# Substitutions in a minibinder against an excisionase-family protein

The target was an excisionase-family DNA-binding protein from Nitrobacteraceae.

Target sequence: MSPSQAIALEAPLVASPNQAMKTLLVSRETLYKLINAGELESYTEGKSRRITVASIDAYVKRRLATEAQRRADRGAARGGAAA

Starting binder sequence: SKKEEVKELIDILKDGKDLPIGVRVQILKWLLKELSGDERKKFISSPEFKKLINAIEKAQKGKASKKDVAKELDKFLDLIEKSQ

Structure prediction before any mutation:
Amino acid sequence: MSPSQAIALEAPLVASPNQAMKTLLVSRETLYKLINAGELESYTEGKSRRITVASIDAYVKRRLATEAQRRADRGAARGGAAA
Amino acid sequence: SKKEEVKELIDILKDGKDLPIGVRVQILKWLLKELSGDERKKFISSPEFKKLINAIEKAQKGKASKKDVAKELDKFLDLIEKSQ
């Protein structure tokens, strides 16, 4: 129990393609579609590609926000999300 | 409030089955970080969490389906929801 909690307090700043695939549970093909579409940010360090963890987080946050908005729209009784 | 934010995340995860499973898993990790340390410790020590982690690890190796992960995720979410 304790070692797992200690490890959870440190997060890497970048991920390899394999790590990003594991994090998002996507194929290599899907990962590169996301990169090419600009959904994930990456750069090359020598011969290795690095995907920024911040962009993975941002991608997930965008999907969450979209879903949260869909729920708000369905729940609004007065014709929408107008404040 | 933080409690209302946790409830919203639970609802989104339960209703958002159209979200890719990896996205749902990452949102769950954020939900766990929003919990108090005592609550988080309780849930990550649960059998439901251990089964979810096992399903994720197997799926990462191609040895379990994304549906297996979704099933275990839903069970773990039910545990958290009942505690709220």
């Amino acid at each position: 129990m304790s070692p797992s909690q200690a490890i959870a307090l440190e997060a890497p700043l970048v991920a390899s393609p394999n790590q990003a695939m594991k994090t998002l549970l996507v194929s290599r093909e899907t990962l590169y579609k996301l990169i090419n579409a600009g959904e994930l940010e990456s750069y090359t360090e020598g011969k290795s590609r690095r995907i920024t963890v911040a962009s993975i987080d941002a991608y997930v946050k965008r999907r969450l926000a979209t879903e949260a908005q869909r729920r708000a729209d369905r729940g609004a009784a007065r014709g929408g999300a107008a404040a | 409030s933080k409690k209302e934010e946790v409830k919203e995340l639970i609802d989104i995860l339960k209703d958002g089955k159209d979200l890719p499973i990896g996205v749902r898993v990452q949102i769950l990790k954020w939900l766990l970080k929003e919990l108090s340390g005592d609550e988080r410790k309780k849930f990550i020590s649960s059998p439901e969490f251990k089964k979810l982690i096992n399903a994720i690890e197997k799926a990462q190796k191609g040895k379990a389906s994304k549906k297996d992960v979704a099933k275990e995720l839903d069970k773990f979410l039910d545990l958290i929801e009942k505690s709220q």

All structures here were modeled, so every effect on binding is a prediction rather than a measurement.

Variant 1. The starting design served as the first parent, meaning the best design so far, and received the substitution Gly16 to Arg. This glycine lay in a binder loop and only grazed the target's Glu67. The variant was a far poorer predicted binder and was set aside. It could not be placed reliably on the target, so its contacts offered no explanation. Glycine allows backbone angles that other residues resist, and the loop may have needed that freedom.

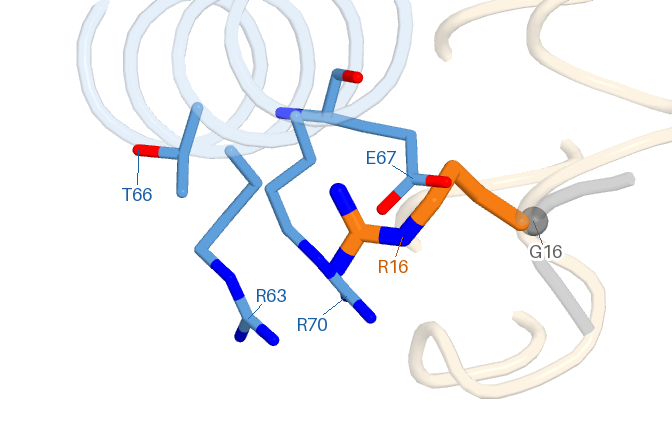
Binder Gly16 to Arg laid onto the parent's pose, with the old residue in gray, the new side chain in orange, and target Arg63, Thr66, Glu67 and Arg70 in blue. Throughout, dashed lines are the polar contacts of just the one model drawn; only those that persist from model to model count as bonds in the text.

Variant 2. Further along the binder loop, the substitution Pro20 to Phe replaced a residue that rested against the target's Arg63. This was predicted to boost binding, and the variant became the parent. The phenyl ring reached a different patch, formed by target Val26, Thr30, Leu34 and Tyr59, and covering that largely nonpolar surface probably explained the gain. Elsewhere, binder Glu8 gained a salt bridge to target Arg71, while binder Val23 and Trp30 lost their packing against target Arg63 and Asp57, respectively.

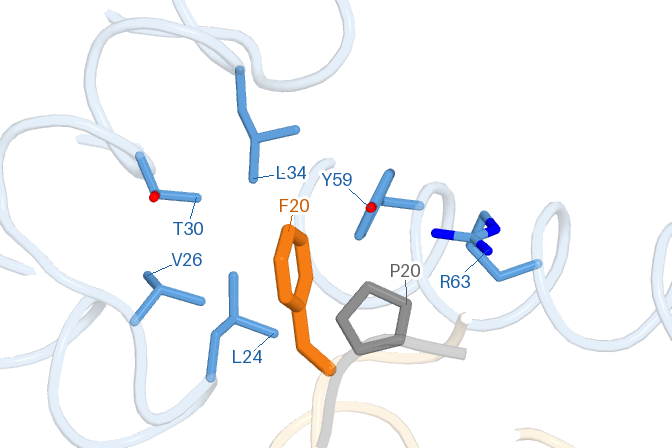
Binder Pro20 to Phe, shown with target Val26, Thr30, Leu34, Tyr59 and Arg63.

Variant 3. Three binder substitutions came together: Phe20 to Pro, Gln26 to Arg and Pro47 to Lys. Phe20 had covered the nonpolar patch, Gln26 in helix 2 had lain against target Thr23 and Val60, and Pro47 in helix 4 had made no lasting contact. The combination was computed to be strongly unfavorable and was dropped. No dependable binding arrangement emerged. Removing the phenyl ring presumably gave back the earlier gain, and a long, charged arginine may have fitted badly beside target Val60, but the separate effects were not resolved.

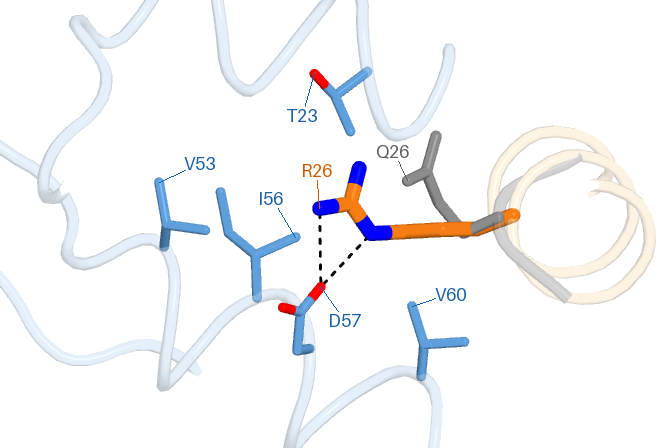
Binder Gln26 to Arg, shown with target Thr23, Val53, Ile56, Asp57 and Val60.

Variant 4. The binder loop received Gly16 to Ser, Asp18 to Phe and Leu19 to Met. In the parent, Gly16 brushed target Glu67, Asp18 sat near that same negatively charged residue, and Leu19 leaned on target Arg63. This variant underperformed badly in silico, so the parent stayed. Its position on the target was uncertain. Any relief of charge repulsion was apparently outweighed, perhaps by a change in loop shape, though no single substitution could be blamed.

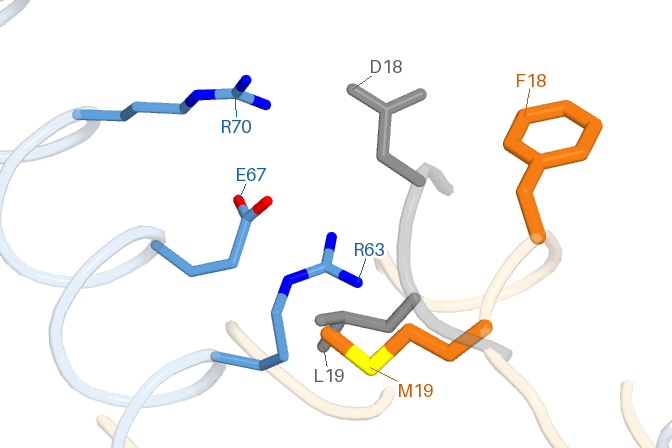
Binder Leu19 to Met and Asp18 to Phe, laid onto the parent's pose beside target Arg63, Glu67 and Arg70.

Variant 5. In binder helix 1, Leu9 to Phe enlarged a side chain that touched target Leu64. The substitution was expected to hurt binding and was not kept. Phe9 still met Leu64, so the contacts did not explain the loss. Possibly the flat ring fitted less comfortably than branched leucine while reaching no additional partner.

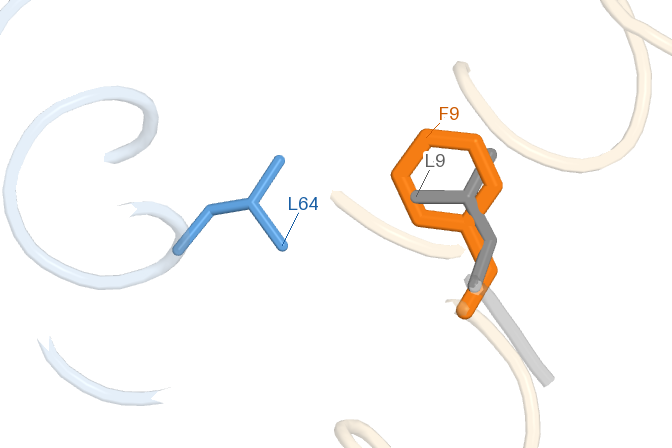
Binder Leu9 to Phe, shown with target Leu64.

Variant 6. Gln26 to Phe changed the binder helix 2 residue that lay across target Thr23 and Val60. It was predicted to diminish binding sharply, and glutamine was retained. The modeled complex was too uncertain to show new contacts. A plausible reading, consistent with the arginine in variant 3, was that this site suited a slim, neutral, polar side chain. In the starting design, the glutamine had also formed a hydrogen bond to the backbone of target Thr23, which a phenyl ring cannot do.

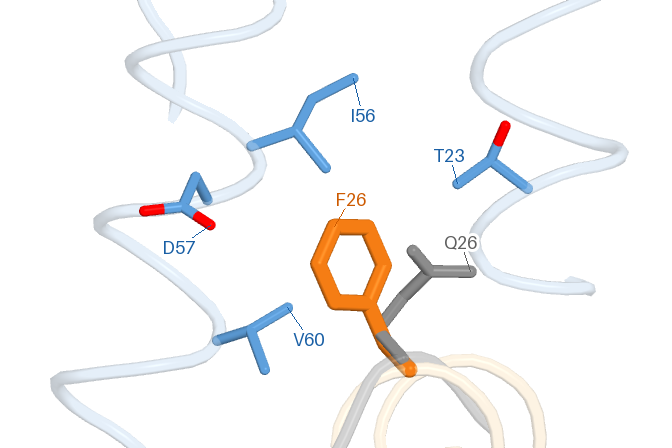
Binder Gln26 to Phe, shown with target Thr23, Ile56, Asp57 and Val60.

Variant 7. This binder combined Phe20 to Trp, Trp30 to Val and Asn54 to Tyr. Phe20 had occupied the nonpolar patch, Trp30 in helix 2 had contacted target Leu64, and Asn54 in helix 4 had no consistent target partner. The result was a much poorer predicted binder and was discarded. Trp20 reached the same patch and Tyr54 found no steady partner, but Val30 lost regular contact with the target, and binder Val23 no longer packed against target Tyr59. Weaker packing along helix 2 was a likely contributor, although the substitutions were not tested separately.

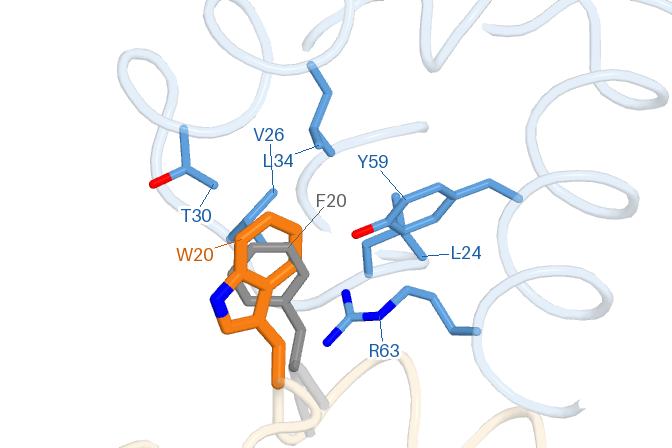
Binder Phe20 to Trp, shown with target Val26, Thr30, Leu34 and Tyr59.

Variant 8. Trp30 to Tyr exchanged one aromatic residue for another where the binder met target Leu64. The variant outperformed the parent in silico and took its place. Tyr30 lay against target Val60 and Lys61 as well as Leu64, and binder Gln60 gained contact with target Leu25. The smaller ring probably settled more neatly along the target helix while keeping the reach that valine lacked.

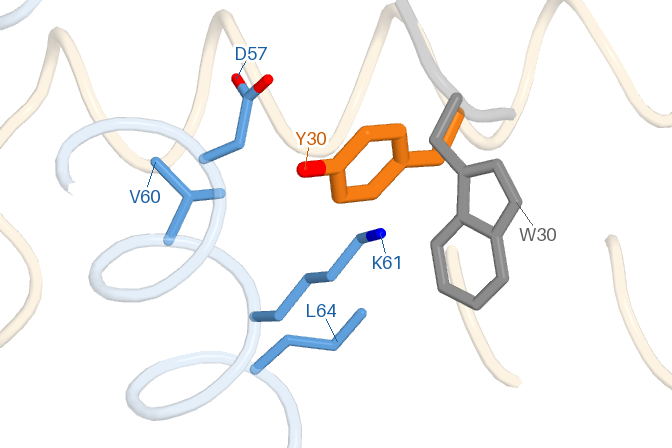
Binder Trp30 to Tyr, shown with target Asp57, Val60, Lys61 and Leu64.

Variant 9. Near the start of binder helix 2, Gly22 to Phe added a ring to a residue whose backbone formed a hydrogen bond with the backbone of target Leu24. The substitution was computed to be highly unfavorable and went no further. No trustworthy placement of the binder was found. With the two main chains so close, there was probably no room for a large side chain.

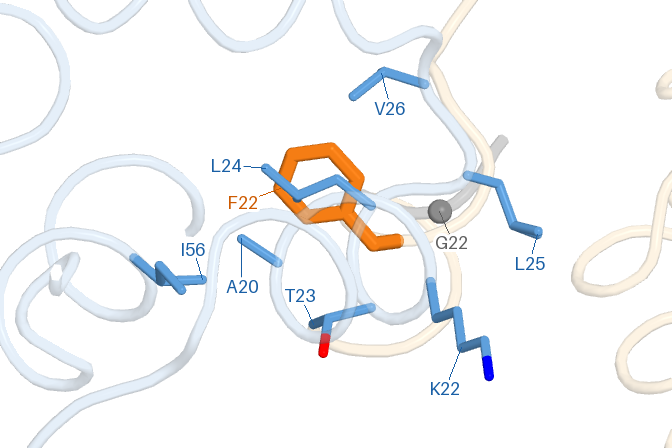
Binder Gly22 to Phe, laid onto the parent's pose beside target Lys22, Thr23, Leu24 and Leu25.

Variant 10. The binder substitutions were Asp15 to Glu, Phe20 to Pro and Val69 to Ile. Asp15 in helix 1 had formed a salt bridge with target Arg71, Phe20 had covered the nonpolar patch, and Val69 in helix 5 had lacked a stable target contact. Together they were expected to help binding, and all three passed into the new parent. Glu15 paired with both Arg71 and Arg74 of the target, Pro20 returned to target Arg63, and Ile69 skimmed target Leu25. Binder Leu19 gained packing against target Glu67, while binder Gly22 lost its backbone hydrogen bond. Glutamate's longer reach toward the arginines may have helped, but no substitution was isolated. The phenyl ring at position 20, useful earlier, was dispensable in this combination.

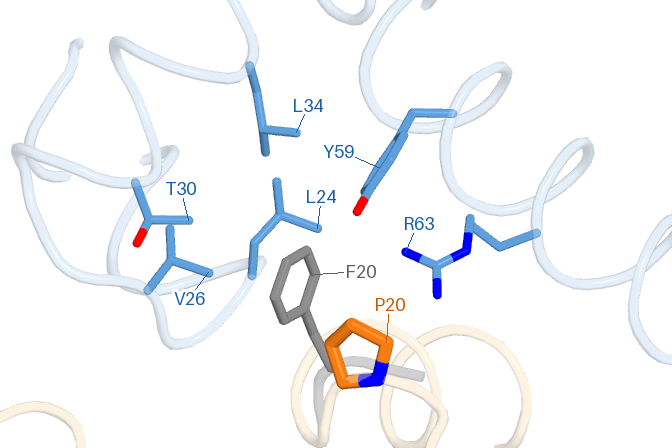
Binder Phe20 to Pro, shown with target Val26, Thr30, Leu34, Tyr59 and Arg63.

Variant 11. Gly22 to Lys altered a binder residue that now made only light contact with target Thr23, Leu24 and Leu25. Predicted binding was greatly diminished, and the parent was kept. The variant had no well-defined position on the target. Since flexible, charged lysine fared as poorly as aromatic phenylalanine, lack of space seemed the likeliest cause, even without the backbone hydrogen bond.

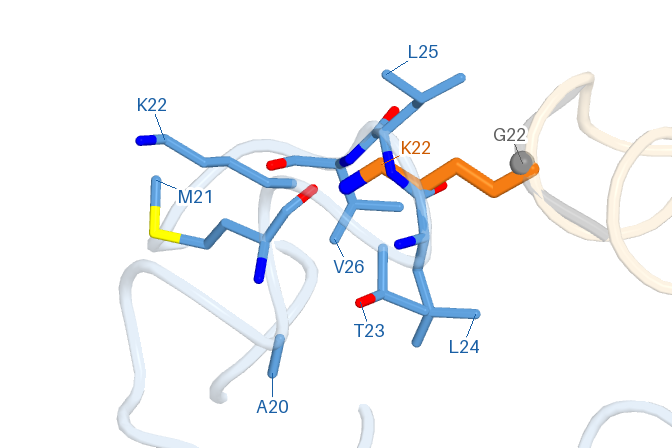
Binder Gly22 to Lys, laid onto the parent's pose beside target Lys22, Thr23, Leu24 and Leu25.

Variant 12. In binder helix 2, Ile27 to Trp replaced another side chain that pressed on target Leu64. The variant underperformed by a wide margin in silico and was rejected. Its contacts could not be assigned with confidence. Binder Leu9, Ile12 and Tyr30 also gathered around that leucine, so a bulky indole may have disrupted an already well-filled cluster.

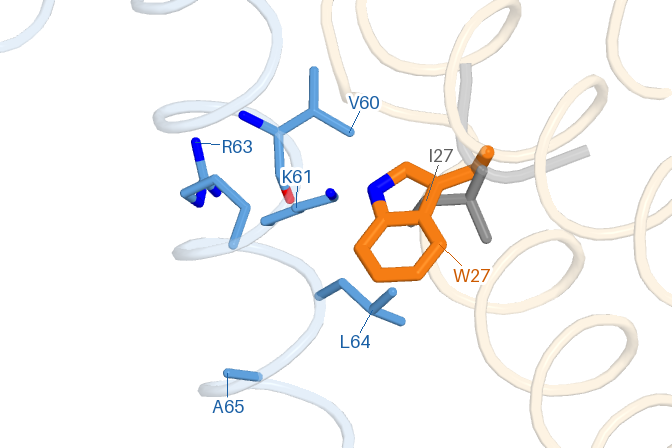
Binder Ile27 to Trp, laid onto the parent's pose beside target Val60, Lys61, Arg63 and Leu64.

Variant 13. Asp11 to Ala trimmed a binder helix 1 residue that both lay against target Arg71 and formed a salt bridge with it. Predicted binding was essentially unchanged, and the parent kept its aspartate. Ala11 lost the salt bridge but still touched Arg71, and binder Glu15 gained packing against that arginine. The neighboring glutamate may have made the charge at position 11 largely redundant.

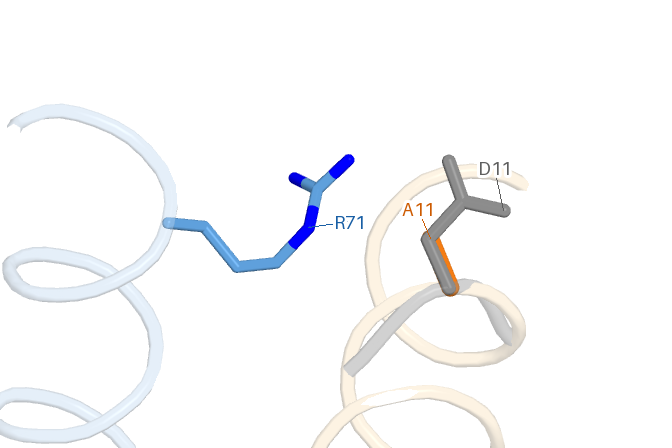
Binder Asp11 to Ala, shown with target Arg71.

Variant 14. Asp18 to Asn removed the charge from a binder loop residue with no persistent target contact in this parent. The substitution was computed to be about neutral and was not adopted. Asn18 lightly brushed target Arg63 and Arg70, and binder Lys66 gained a hydrogen bond to the backbone of target Leu25. These additions brought no clear benefit, and position 18 was probably peripheral enough to tolerate a residue of similar size.

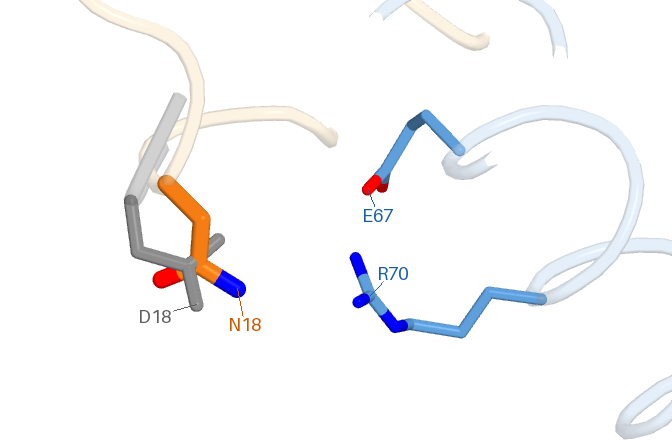
Binder Asp18 to Asn, shown with target Glu67 and Arg70.

Variant 15. Glu8 to Lys, Asp11 to Asn and Ile56 to Ala were made together in the binder. In helix 1, Glu8 had grazed target Ala68 and Arg71, and Asp11 had paired with Arg71, while Ile56 in helix 4 had just reached target Leu25. The set was expected to hurt binding severely and was abandoned. It yielded no reliable complex. Variant 13 suggested that losing the Asp11 charge alone was tolerable, so repulsion between Lys8 and the target's arginines, or poorer internal packing without Ile56, seemed more plausible. Neither was tested alone.

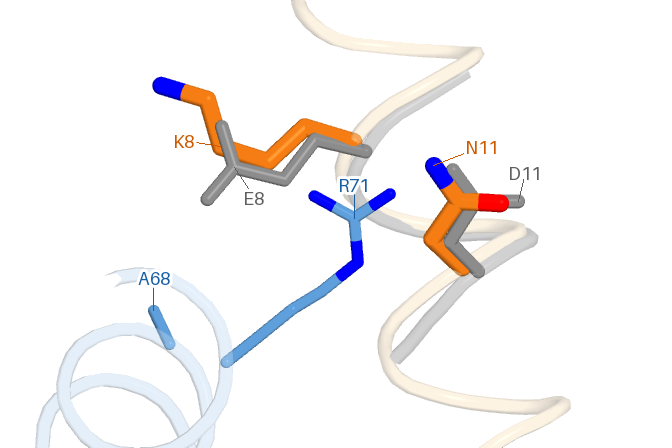
Binder Asp11 to Asn and Glu8 to Lys, laid onto the parent's pose beside target Ala68 and Arg71.

Variant 16. Gly16 to Arg was made in the current parent, where the loop glycine still only skirted target Glu67. The variant was a far poorer predicted binder, and the parent stood. As in variant 1, its placement was unresolved. The same result in two backgrounds supported the idea that the loop needed glycine's flexibility or small size more than a positive charge near Glu67.

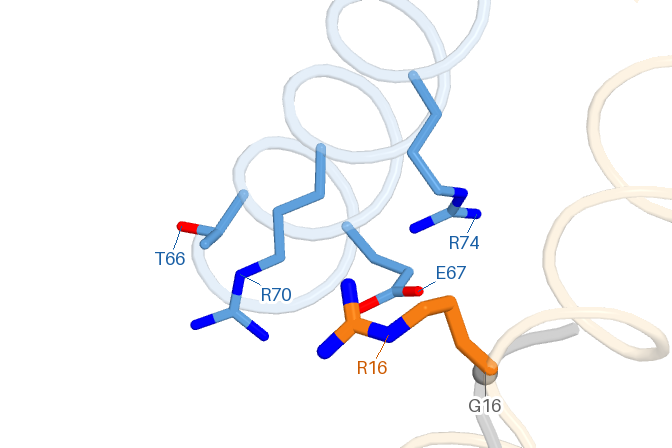
Binder Gly16 to Arg, laid onto the parent's pose beside target Thr66, Glu67, Arg70 and Arg74.

The best design overall was variant 10, a far better predicted binder than the starting design, with a confidently modeled interface. It differed from the start by Asp15 to Glu, Trp30 to Tyr and Val69 to Ile, position 20 having returned to proline.

Final binder sequence: SKKEEVKELIDILKEGKDLPIGVRVQILKYLLKELSGDERKKFISSPEFKKLINAIEKAQKGKASKKDIAKELDKFLDLIEKSQ

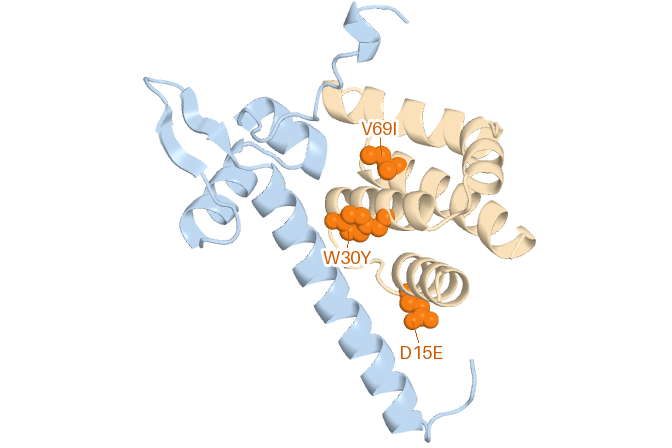
The whole final complex, with the target in pale blue, the binder in pale orange and the side chains that differ from the start as orange spheres.

Against this target, the predictions favored closely fitted nonpolar packing around Leu64, supplied by the branched side chains of binder Leu9, Ile12 and Ile27. Tyrosine at binder position 30 extended that packing to target Val60 and Lys61 and, in the final model, formed a hydrogen bond to target Asp57. Binder Leu19 and Pro20 covered target Arg63, while binder Ile21 and Val23 met target Leu25 and Tyr59, respectively. Phenylalanine at position 20 offered an alternative nonpolar contact, but was never tried alongside Glu15 and Ile69.

Around this core, the predictions favored acidic side chains facing target Arg71 and Arg74, with binder Glu15 reaching both and the charge of Asp11 appearing optional. The best design also kept neutral, polar glutamines at binder positions 26 and 60, which formed hydrogen bonds to the backbone of target Thr23 and Lys22, respectively. The predictions favored keeping glycine at binder positions 16 and 22, avoiding aromatic bulk at positions 9, 26 and 27, and, less certainly, avoiding a short side chain at position 30 or a positive charge facing target Arg71.